User: What surface does this 74-residue minibinder cover on its target, a DUF4145 domain-containing protein from Paenibacillus?

Target: MKLKIITKENYYLPCEQVKALGKLNTASGMIEALTEQTYIDSVKDISLNTSVPDEVKSLFEVSLALHVYGFLCWAFFTIANEQSYKAFECAISYKHNEIMGTNYDKKGTRQLNLNTKIRNLIEQGILKSDQELQYKALRELRNSAFHPSSQSNFGHDQRVLRLVAKVINELFDH

Starting binder: SDDKDLIDASMKNITRDGEDLSKQTQILKNEKGDEITIEFIWDDDNKVIEFTPSGDYDEKTEKALEKAKKSFLN

Modelled complex:
């Protein structure tokens, strides 16, 4: 896929790949493109609880904006997911430090890895043990995004953002 | 409820005979609610070079998809 070369004439216009997304009009034989409002609305119901720290909210809200702007640049759908992994890790680290008093190992010299923080939060009853595969899947997605040797999937798909929001809300559930 | 009307679409990079292409998969419905999958192959000039519908749909929808195919393939 060749990304849009941004010009004064096209910077606010949809990318070519987005123009193909839409509903089939069986009378005309045309695919009627999704509206700008459809993209704006696609993330409207994805929200974080008021108890979630502002630091985590700020990271996650960037991922929502990036996903909507996939309308202009298809690569932003993928970058939105990557940004949400940062919010997820920030949320885990914030809660782990709050519950355990530290994010470092016993010597205080190395930060604990993400998997260890998740396990500790499950053991403390903060994260649900019956959801462990879901948390590990998010960790694997985050690890995959760090290693460019795997092929990336680009997508107008909110499932990752919804899962990250769900887990963040669980971490900070009153 | 509003999220049920959203189009589910993904794209992945592929290599075919040494050429870098992109496969875009879109899932949409006709007015009867039949689910239709369309696979587009995009070249490196952002032109559609393949349009492959699949699914279980009626003849009216099939004719509409053939018209859509012609409009995307130059």
């Amino acid at each position: 896929m060749k990304l849009k070369i941004i010009t004064k004439e096209n910077y606010y216009l949809p990318c070519e790949q987005v123009k193909a997304l839409g509903k089939l009009n069986t009378a005309s034989g045309m695919i009627e493109a999704l509206t700008e409002q459809t993209y704006i609305d696609s993330v409207k119901d994805i929200s974080l609880n008021t108890s979630v720290p502002d630091e985590v909210k700020s990271l996650f809200e960037v991922s929502l904006a990036l996903h909507v702007y996939g309308f202009l640049c298809w690569a932003f759908f993928t970058i939105a997911n990557e940004q949400s992994y940062k919010a997820f890790e920030c949320a885990i680290s914030y809660k782990h430090n709050e519950i355990m008093g530290t994010n470092y190992d016993k010597k205080g010299t190395r930060q604990l890895n993400l998997n260890t923080k998740i396990r500790n939060l499950i053991e403390q009853g903060i994260l649900k043990s019956d959801q462990e595969l879901q948390y590990k899947a998010l960790r694997e997605l985050r690890n995959s995004a760090f290693h460019p040797s795997s092929q990336s999937n680009f997508g107008h798909d909110q499932r990752v953002l919804r899962l990250v929001a769900k887990v963040i809300n669980e971490l900070f559930d009153h | 409820s509003d999220d049920k009307d959203l189009i589910d679409a993904s794209m992945k990079n592929i290599t075919r005979d040494g050429e870098d292409l992109s496969k875009q998969t879109q899932i949409l419905k006709n007015e009867k609610g039949d689910e239709i999958t369309i696979e587009f192959i995009w070249d490196d000039d952002n032109k559609v070079i393949e349009f492959t519908p699949s699914g279980d749909y009626d003849e009216k929808t099939e004719k509409a998809l053939e018209k859509a195919k012609k409009s995307f393939l130059n």

Reply: It covers the target's stretch from Glu16 to Ile31, along with Met1, Lys2, Trp74 and the region around His156, using three strands, a helix and loops. All structures and outcomes here are computed predictions, with no lab measurement behind them. Each mutant is built on and compared with the template, the best design so far.

User: Is the binder weaker or stronger with Ile7Val and Ala64Leu?

Reply: Far weaker, by prediction. In the template, Ile7 rests against target Gly22 and Leu34, and helix residue Ala64 against target Leu24 and Thr26. The mutant cannot be placed reliably. Leucine may crowd the helix contact, but either mutation could be responsible.

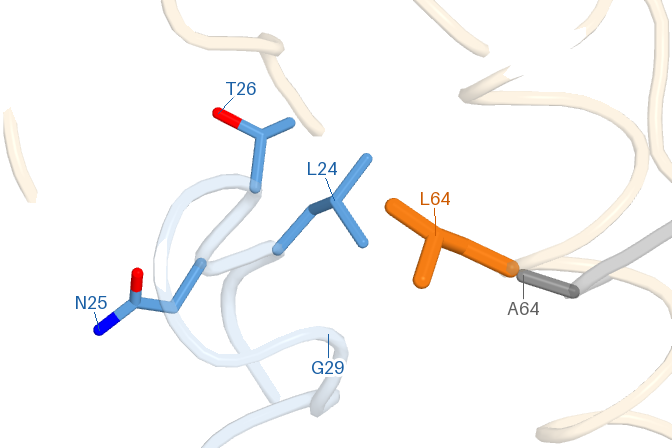
Ala64Leu near target Leu24, Thr26 and Gly29, with the old side chain gray, the new one orange and target residues blue. Dashes in these pictures mark polar contacts in a single prediction; a bond that most other predictions lack is treated as absent in the text.

User: Does Leu6Gln with Ala9Asp make a worse binder than the template?

Reply: Yes, predicted binding is much worse. On the binder's first strand, Leu6 meets target Ser42, while Ala9 touches target Leu21 and pairs backbones with His156. No trustworthy arrangement emerges afterward. Both mutations add polarity, and burying a charge beside Leu21 could be costly.

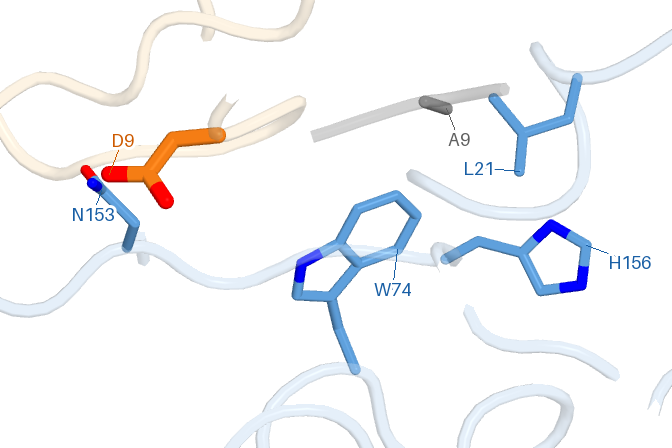
Ala9Asp in an overlay with target Leu21, Trp74, Asn153 and His156.

User: Is binding impaired by Asp5Ile?

Reply: Not at all; it is predicted to improve, and this becomes the template. First-strand Asp5 only grazes target Lys23, whereas isoleucine packs against it, probably suiting lysine's hydrocarbon stem. Binder Asp3 also gains a salt bridge to Lys23 and a hydrogen bond to target Thr26, though binder Glu31 lets go of Thr26.

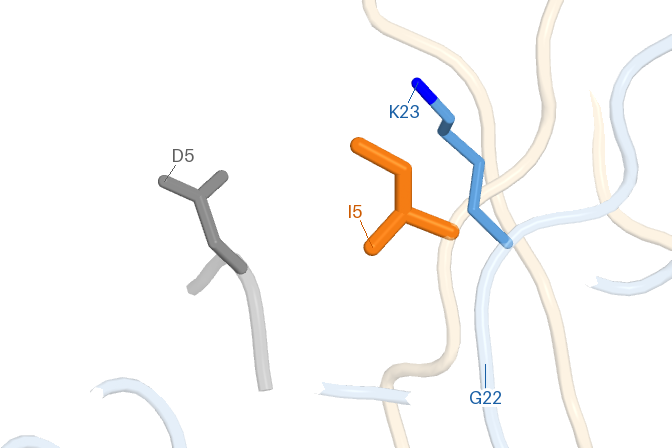
Asp5Ile in an overlay with target Gly22 and Lys23.

User: Weaker or stronger with Asp8Gly and Phe72Ala?

Reply: Much weaker in the prediction. The first strand loses Asp8's salt bridge to target Arg159, and the helix loses Phe72's packing against target Ala20 and Ile31. Either loss could explain it, and glycine may also loosen the strand.

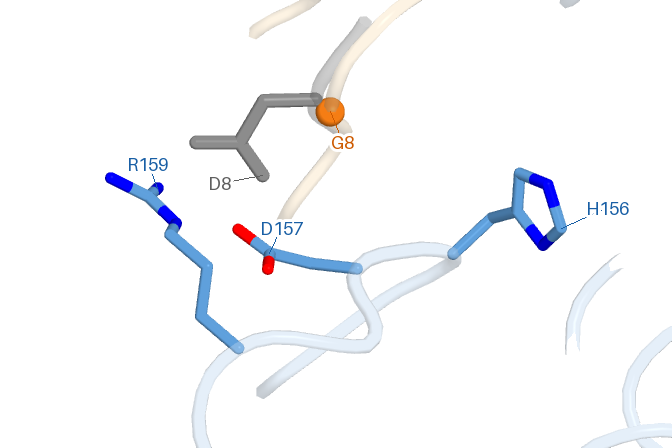
Asp8Gly with target His156, Asp157 and Arg159.

User: Is the mutant with Asp3Ala and Leu65Met worse than the template?

Reply: Yes, it is expected to bind far worse. In the binder's opening loop, alanine still touches target Lys23 but gives up Asp3's salt bridge to it and hydrogen bonds to target Thr26. Helix residue 65 keeps its contact with target Leu24, so the loop seems the likelier cause.

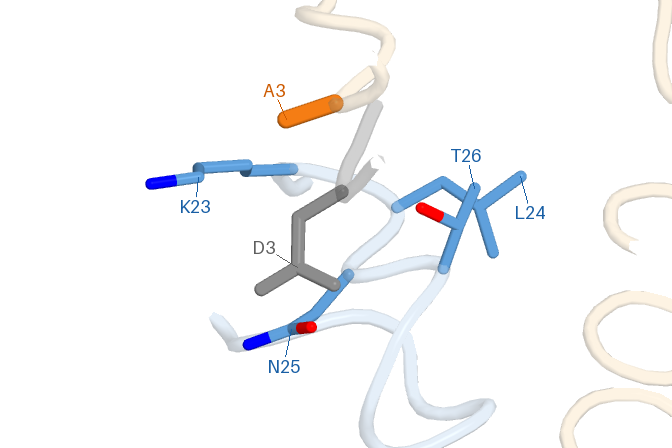
Asp3Ala with target Lys23, Asn25 and Thr26.

User: Do Met11Pro and Ser71Lys impair binding?

Reply: Yes, modelled binding is impaired, and the binder sits differently. First-strand Met11 nestles among target Met1, Gln17 and Trp74, while proline makes no lasting contact and lacks the amide hydrogen used in strand pairing. On the binder's helix, Lys71 reaches target Ser28 and Met30, where serine only brushes Met30, apparently without compensating.

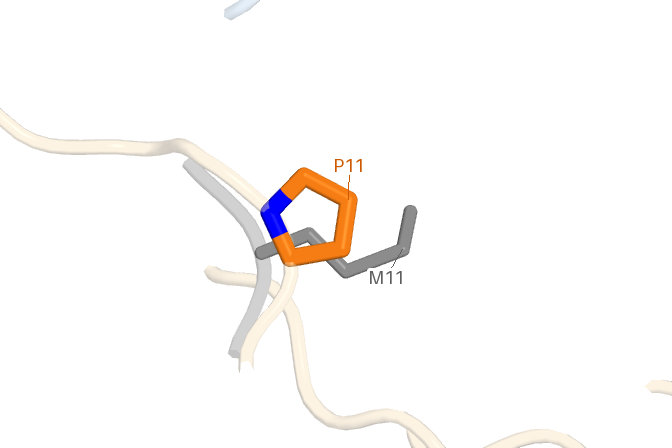
Met11Pro with the two binders overlaid.

User: Does Gln24Glu leave the binder weaker or stronger?

Reply: Far weaker, as computed. Gln24, on the binder's second strand, hydrogen bonds to target Gln17's backbone and lies against target Trp74. Glutamate merely skims this patch. Its shape is similar, so the likely problem is trading a hydrogen bond donor for a charge in fairly nonpolar surroundings.

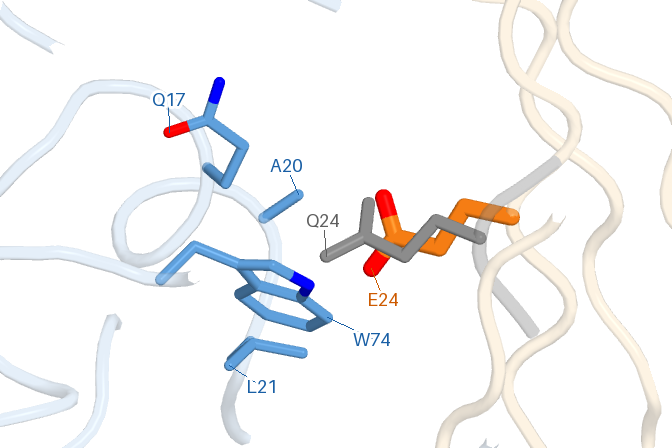
Gln24Glu with target Gln17, Ala20, Leu21 and Trp74.

User: Is it a worse binder after Asp3Gln and Phe40Trp?

Reply: Yes, far worse by prediction, with no dependable placement. Glutamine lacks the charge that binder Asp3 offers target Lys23, and tryptophan may be too bulky where third-strand Phe40 meets target Ala20. Their effects cannot be separated.

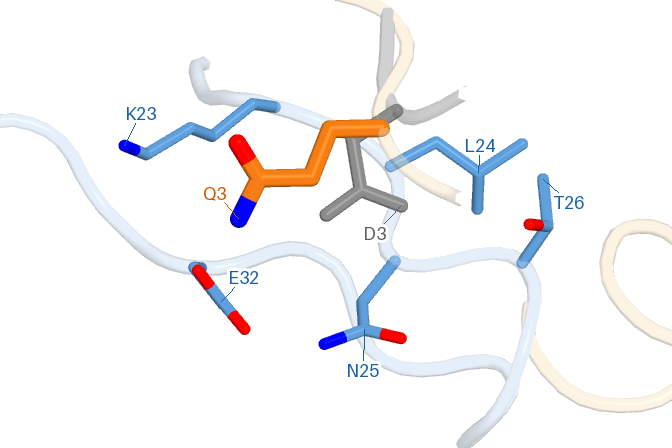
Asp3Gln with target Lys23, Asn25, Thr26 and Glu32.

User: Does binding suffer with Ser10Ala?

Reply: Yes, predicted binding suffers severely, and the binder's position becomes uncertain. First-strand Ser10 only lightly touches target Trp74 and Asn153 through Gly155, so its contacts do not explain the size of the drop. A polar group may matter here.

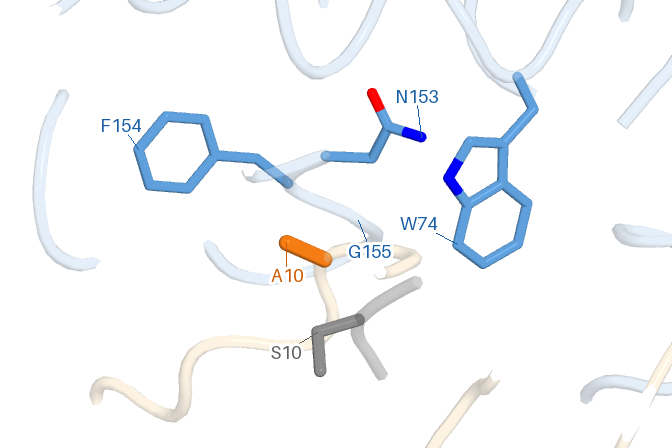
Ser10Ala in an overlay with target Trp74, Asn153, Phe154 and Gly155.

User: Weaker or stronger with Ala64Gly?

Reply: Much weaker, according to the prediction. The binder's helix loses its methyl group against target Leu24 and Thr26, and glycine scarcely reaches target Gly29. Glycine also tends to destabilize helices. Alanine may be just the size for this spot, which would fit the earlier leucine mutant too.

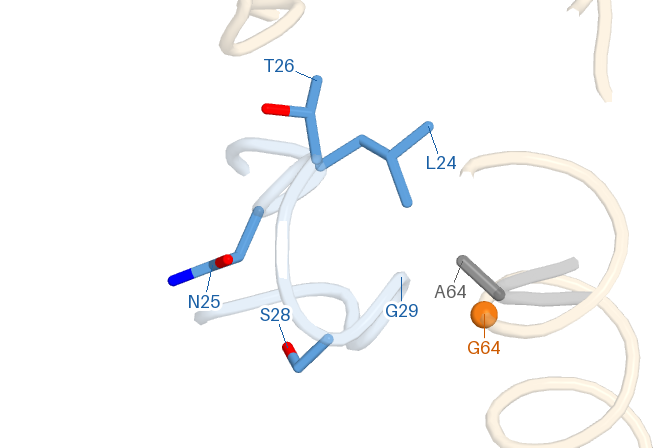
Ala64Gly with target Leu24, Thr26 and Gly29.

User: Do Leu28Val and Asp44Asn make it worse than the template?

Reply: Yes, it is modelled to bind worse. Before and after, second-strand residue 28 hardly meets target Gly22 and Leu24, and loop residue 44 hardly meets target Lys2. The effect may be indirect, since binder Asp3 loses its salt bridge to target Lys23.

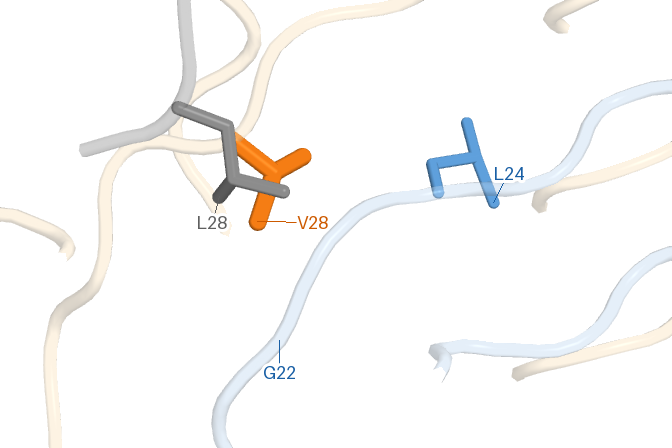
Leu28Val with target Gly22 and Leu24.

User: Is binding impaired by Ser22Pro and Asp44Arg?

Reply: No, predicted binding is preserved, and the template stays. On the second strand, proline loses serine's hydrogen bond to target Met1 but still leans on that residue, suggesting the bond is dispensable. Binder residue 44 remains at the fringe of target Lys2.

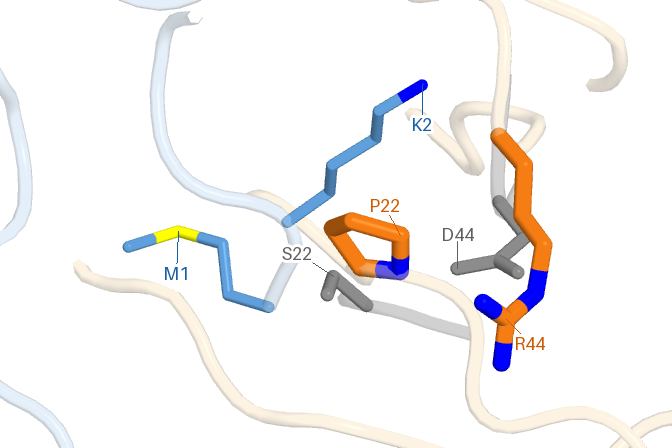
Ser22Pro and Asp44Arg with target Met1 and Lys2.

User: Is the Asp3Asn mutant weaker or stronger?

Reply: Weaker, by prediction. Asparagine keeps the loop's hydrogen bonds to target Thr26 but loses the salt bridge to target Lys23 and the contact with Asn25. This lone mutation suggests that the negative charge itself matters, consistent with the alanine and glutamine mutants.

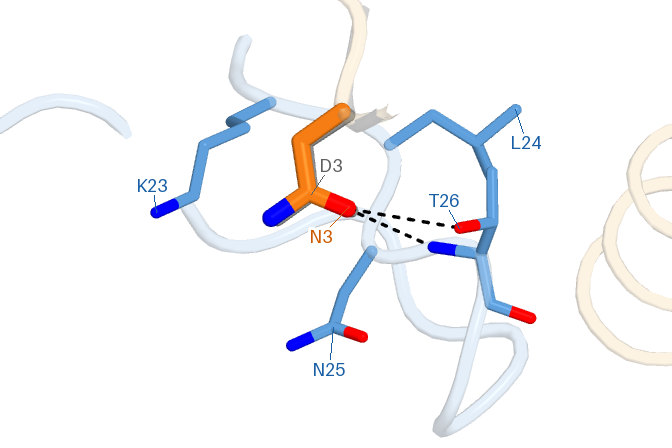
Asp3Asn with target Lys23, Asn25 and Thr26.

User: Is the binder worse after Gln26Met?

Reply: No, it is expected to bind about the same, and the mutation is not kept. Second-strand Gln26 hydrogen bonds to target Ala20's backbone and covers target Leu21. Methionine retains only the packing, which appears to be enough.

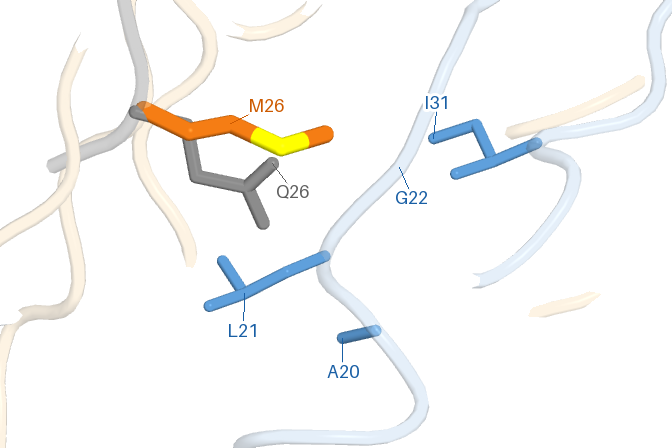
Gln26Met with target Ala20, Leu21, Gly22 and Ile31.

User: Do Lys4Tyr and Ile7Glu impair binding?

Reply: Not at all; computed binding is enhanced, and both first-strand mutations enter the template. Tyr4 keeps lysine's backbone pairing with target Leu24 and adds packing against Leu24 and Thr26. Binder residue 7 has no persistent contact before or after, while binder Asn13 gains a hydrogen bond to target Met1. The aromatic ring is a plausible source of the gain, though it is not tested alone.

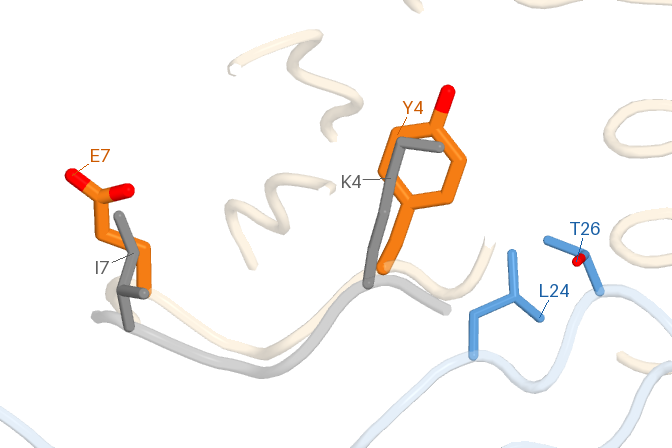
Lys4Tyr and Ile7Glu with target Leu24 and Thr26.

User: Weaker or stronger with Ser10Glu and Trp42Phe?

Reply: Stronger in the prediction, so both are carried forward. Glu10 hydrogen bonds to and lies against target Asn153, which serine only grazes, supporting the idea that this position suits a polar side chain. On the third strand, Phe42 keeps tryptophan's contact with target Gln17 but gives up Glu16 and Ala20. Neither mutation can take sole credit.

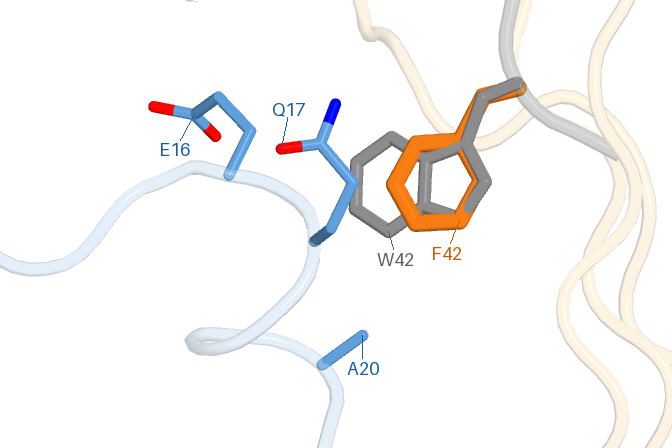
Trp42Phe with target Glu16, Gln17 and Ala20.

User: Which design is best overall?

Reply: The one carrying Lys4Tyr, Asp5Ile, Ile7Glu, Ser10Glu and Trp42Phe. It is predicted to bind far better than the start, with a confidently modelled interface.

Final binder: SDDYILEDAEMKNITRDGEDLSKQTQILKNEKGDEITIEFIFDDDNKVIEFTPSGDYDEKTEKALEKAKKSFLN

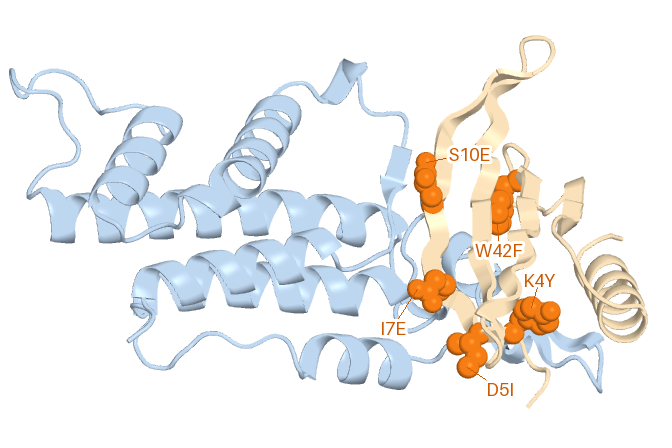
The final complex, with the target pale blue, the binder pale orange and the mutated side chains as orange spheres.

User: What does this target want from a binder?

Reply: The predictions favor a first strand whose backbone pairs with target Leu24 at one end and Ser152, Phe154 and His156 toward the other. Along that stretch of the binder, they favor aspartate at 3 and a hydrophobic residue at 5, both for target Lys23. Paired mutations also point to an aromatic at 4 over target Leu24 and Thr26, an acid at 8 for target Arg159, a polar residue at 10 that reaches target Asn153, and methionine at 11 beside target Trp74.

Elsewhere on the binder, they favor neutral Gln24 for target Gln17's backbone and small Ala64 against target Thr26. Phe40 and Phe72 are probably worth keeping over target Ala20, while binder positions 22 and 26 appear more forgiving.

They argue against removing the charge at binder position 3, adding one at 24, or placing alanine at 10 or glycine at 64. With less certainty, because these come in pairs, they also disfavor aspartate at 9, proline at 11 and extra bulk at 40 or 64.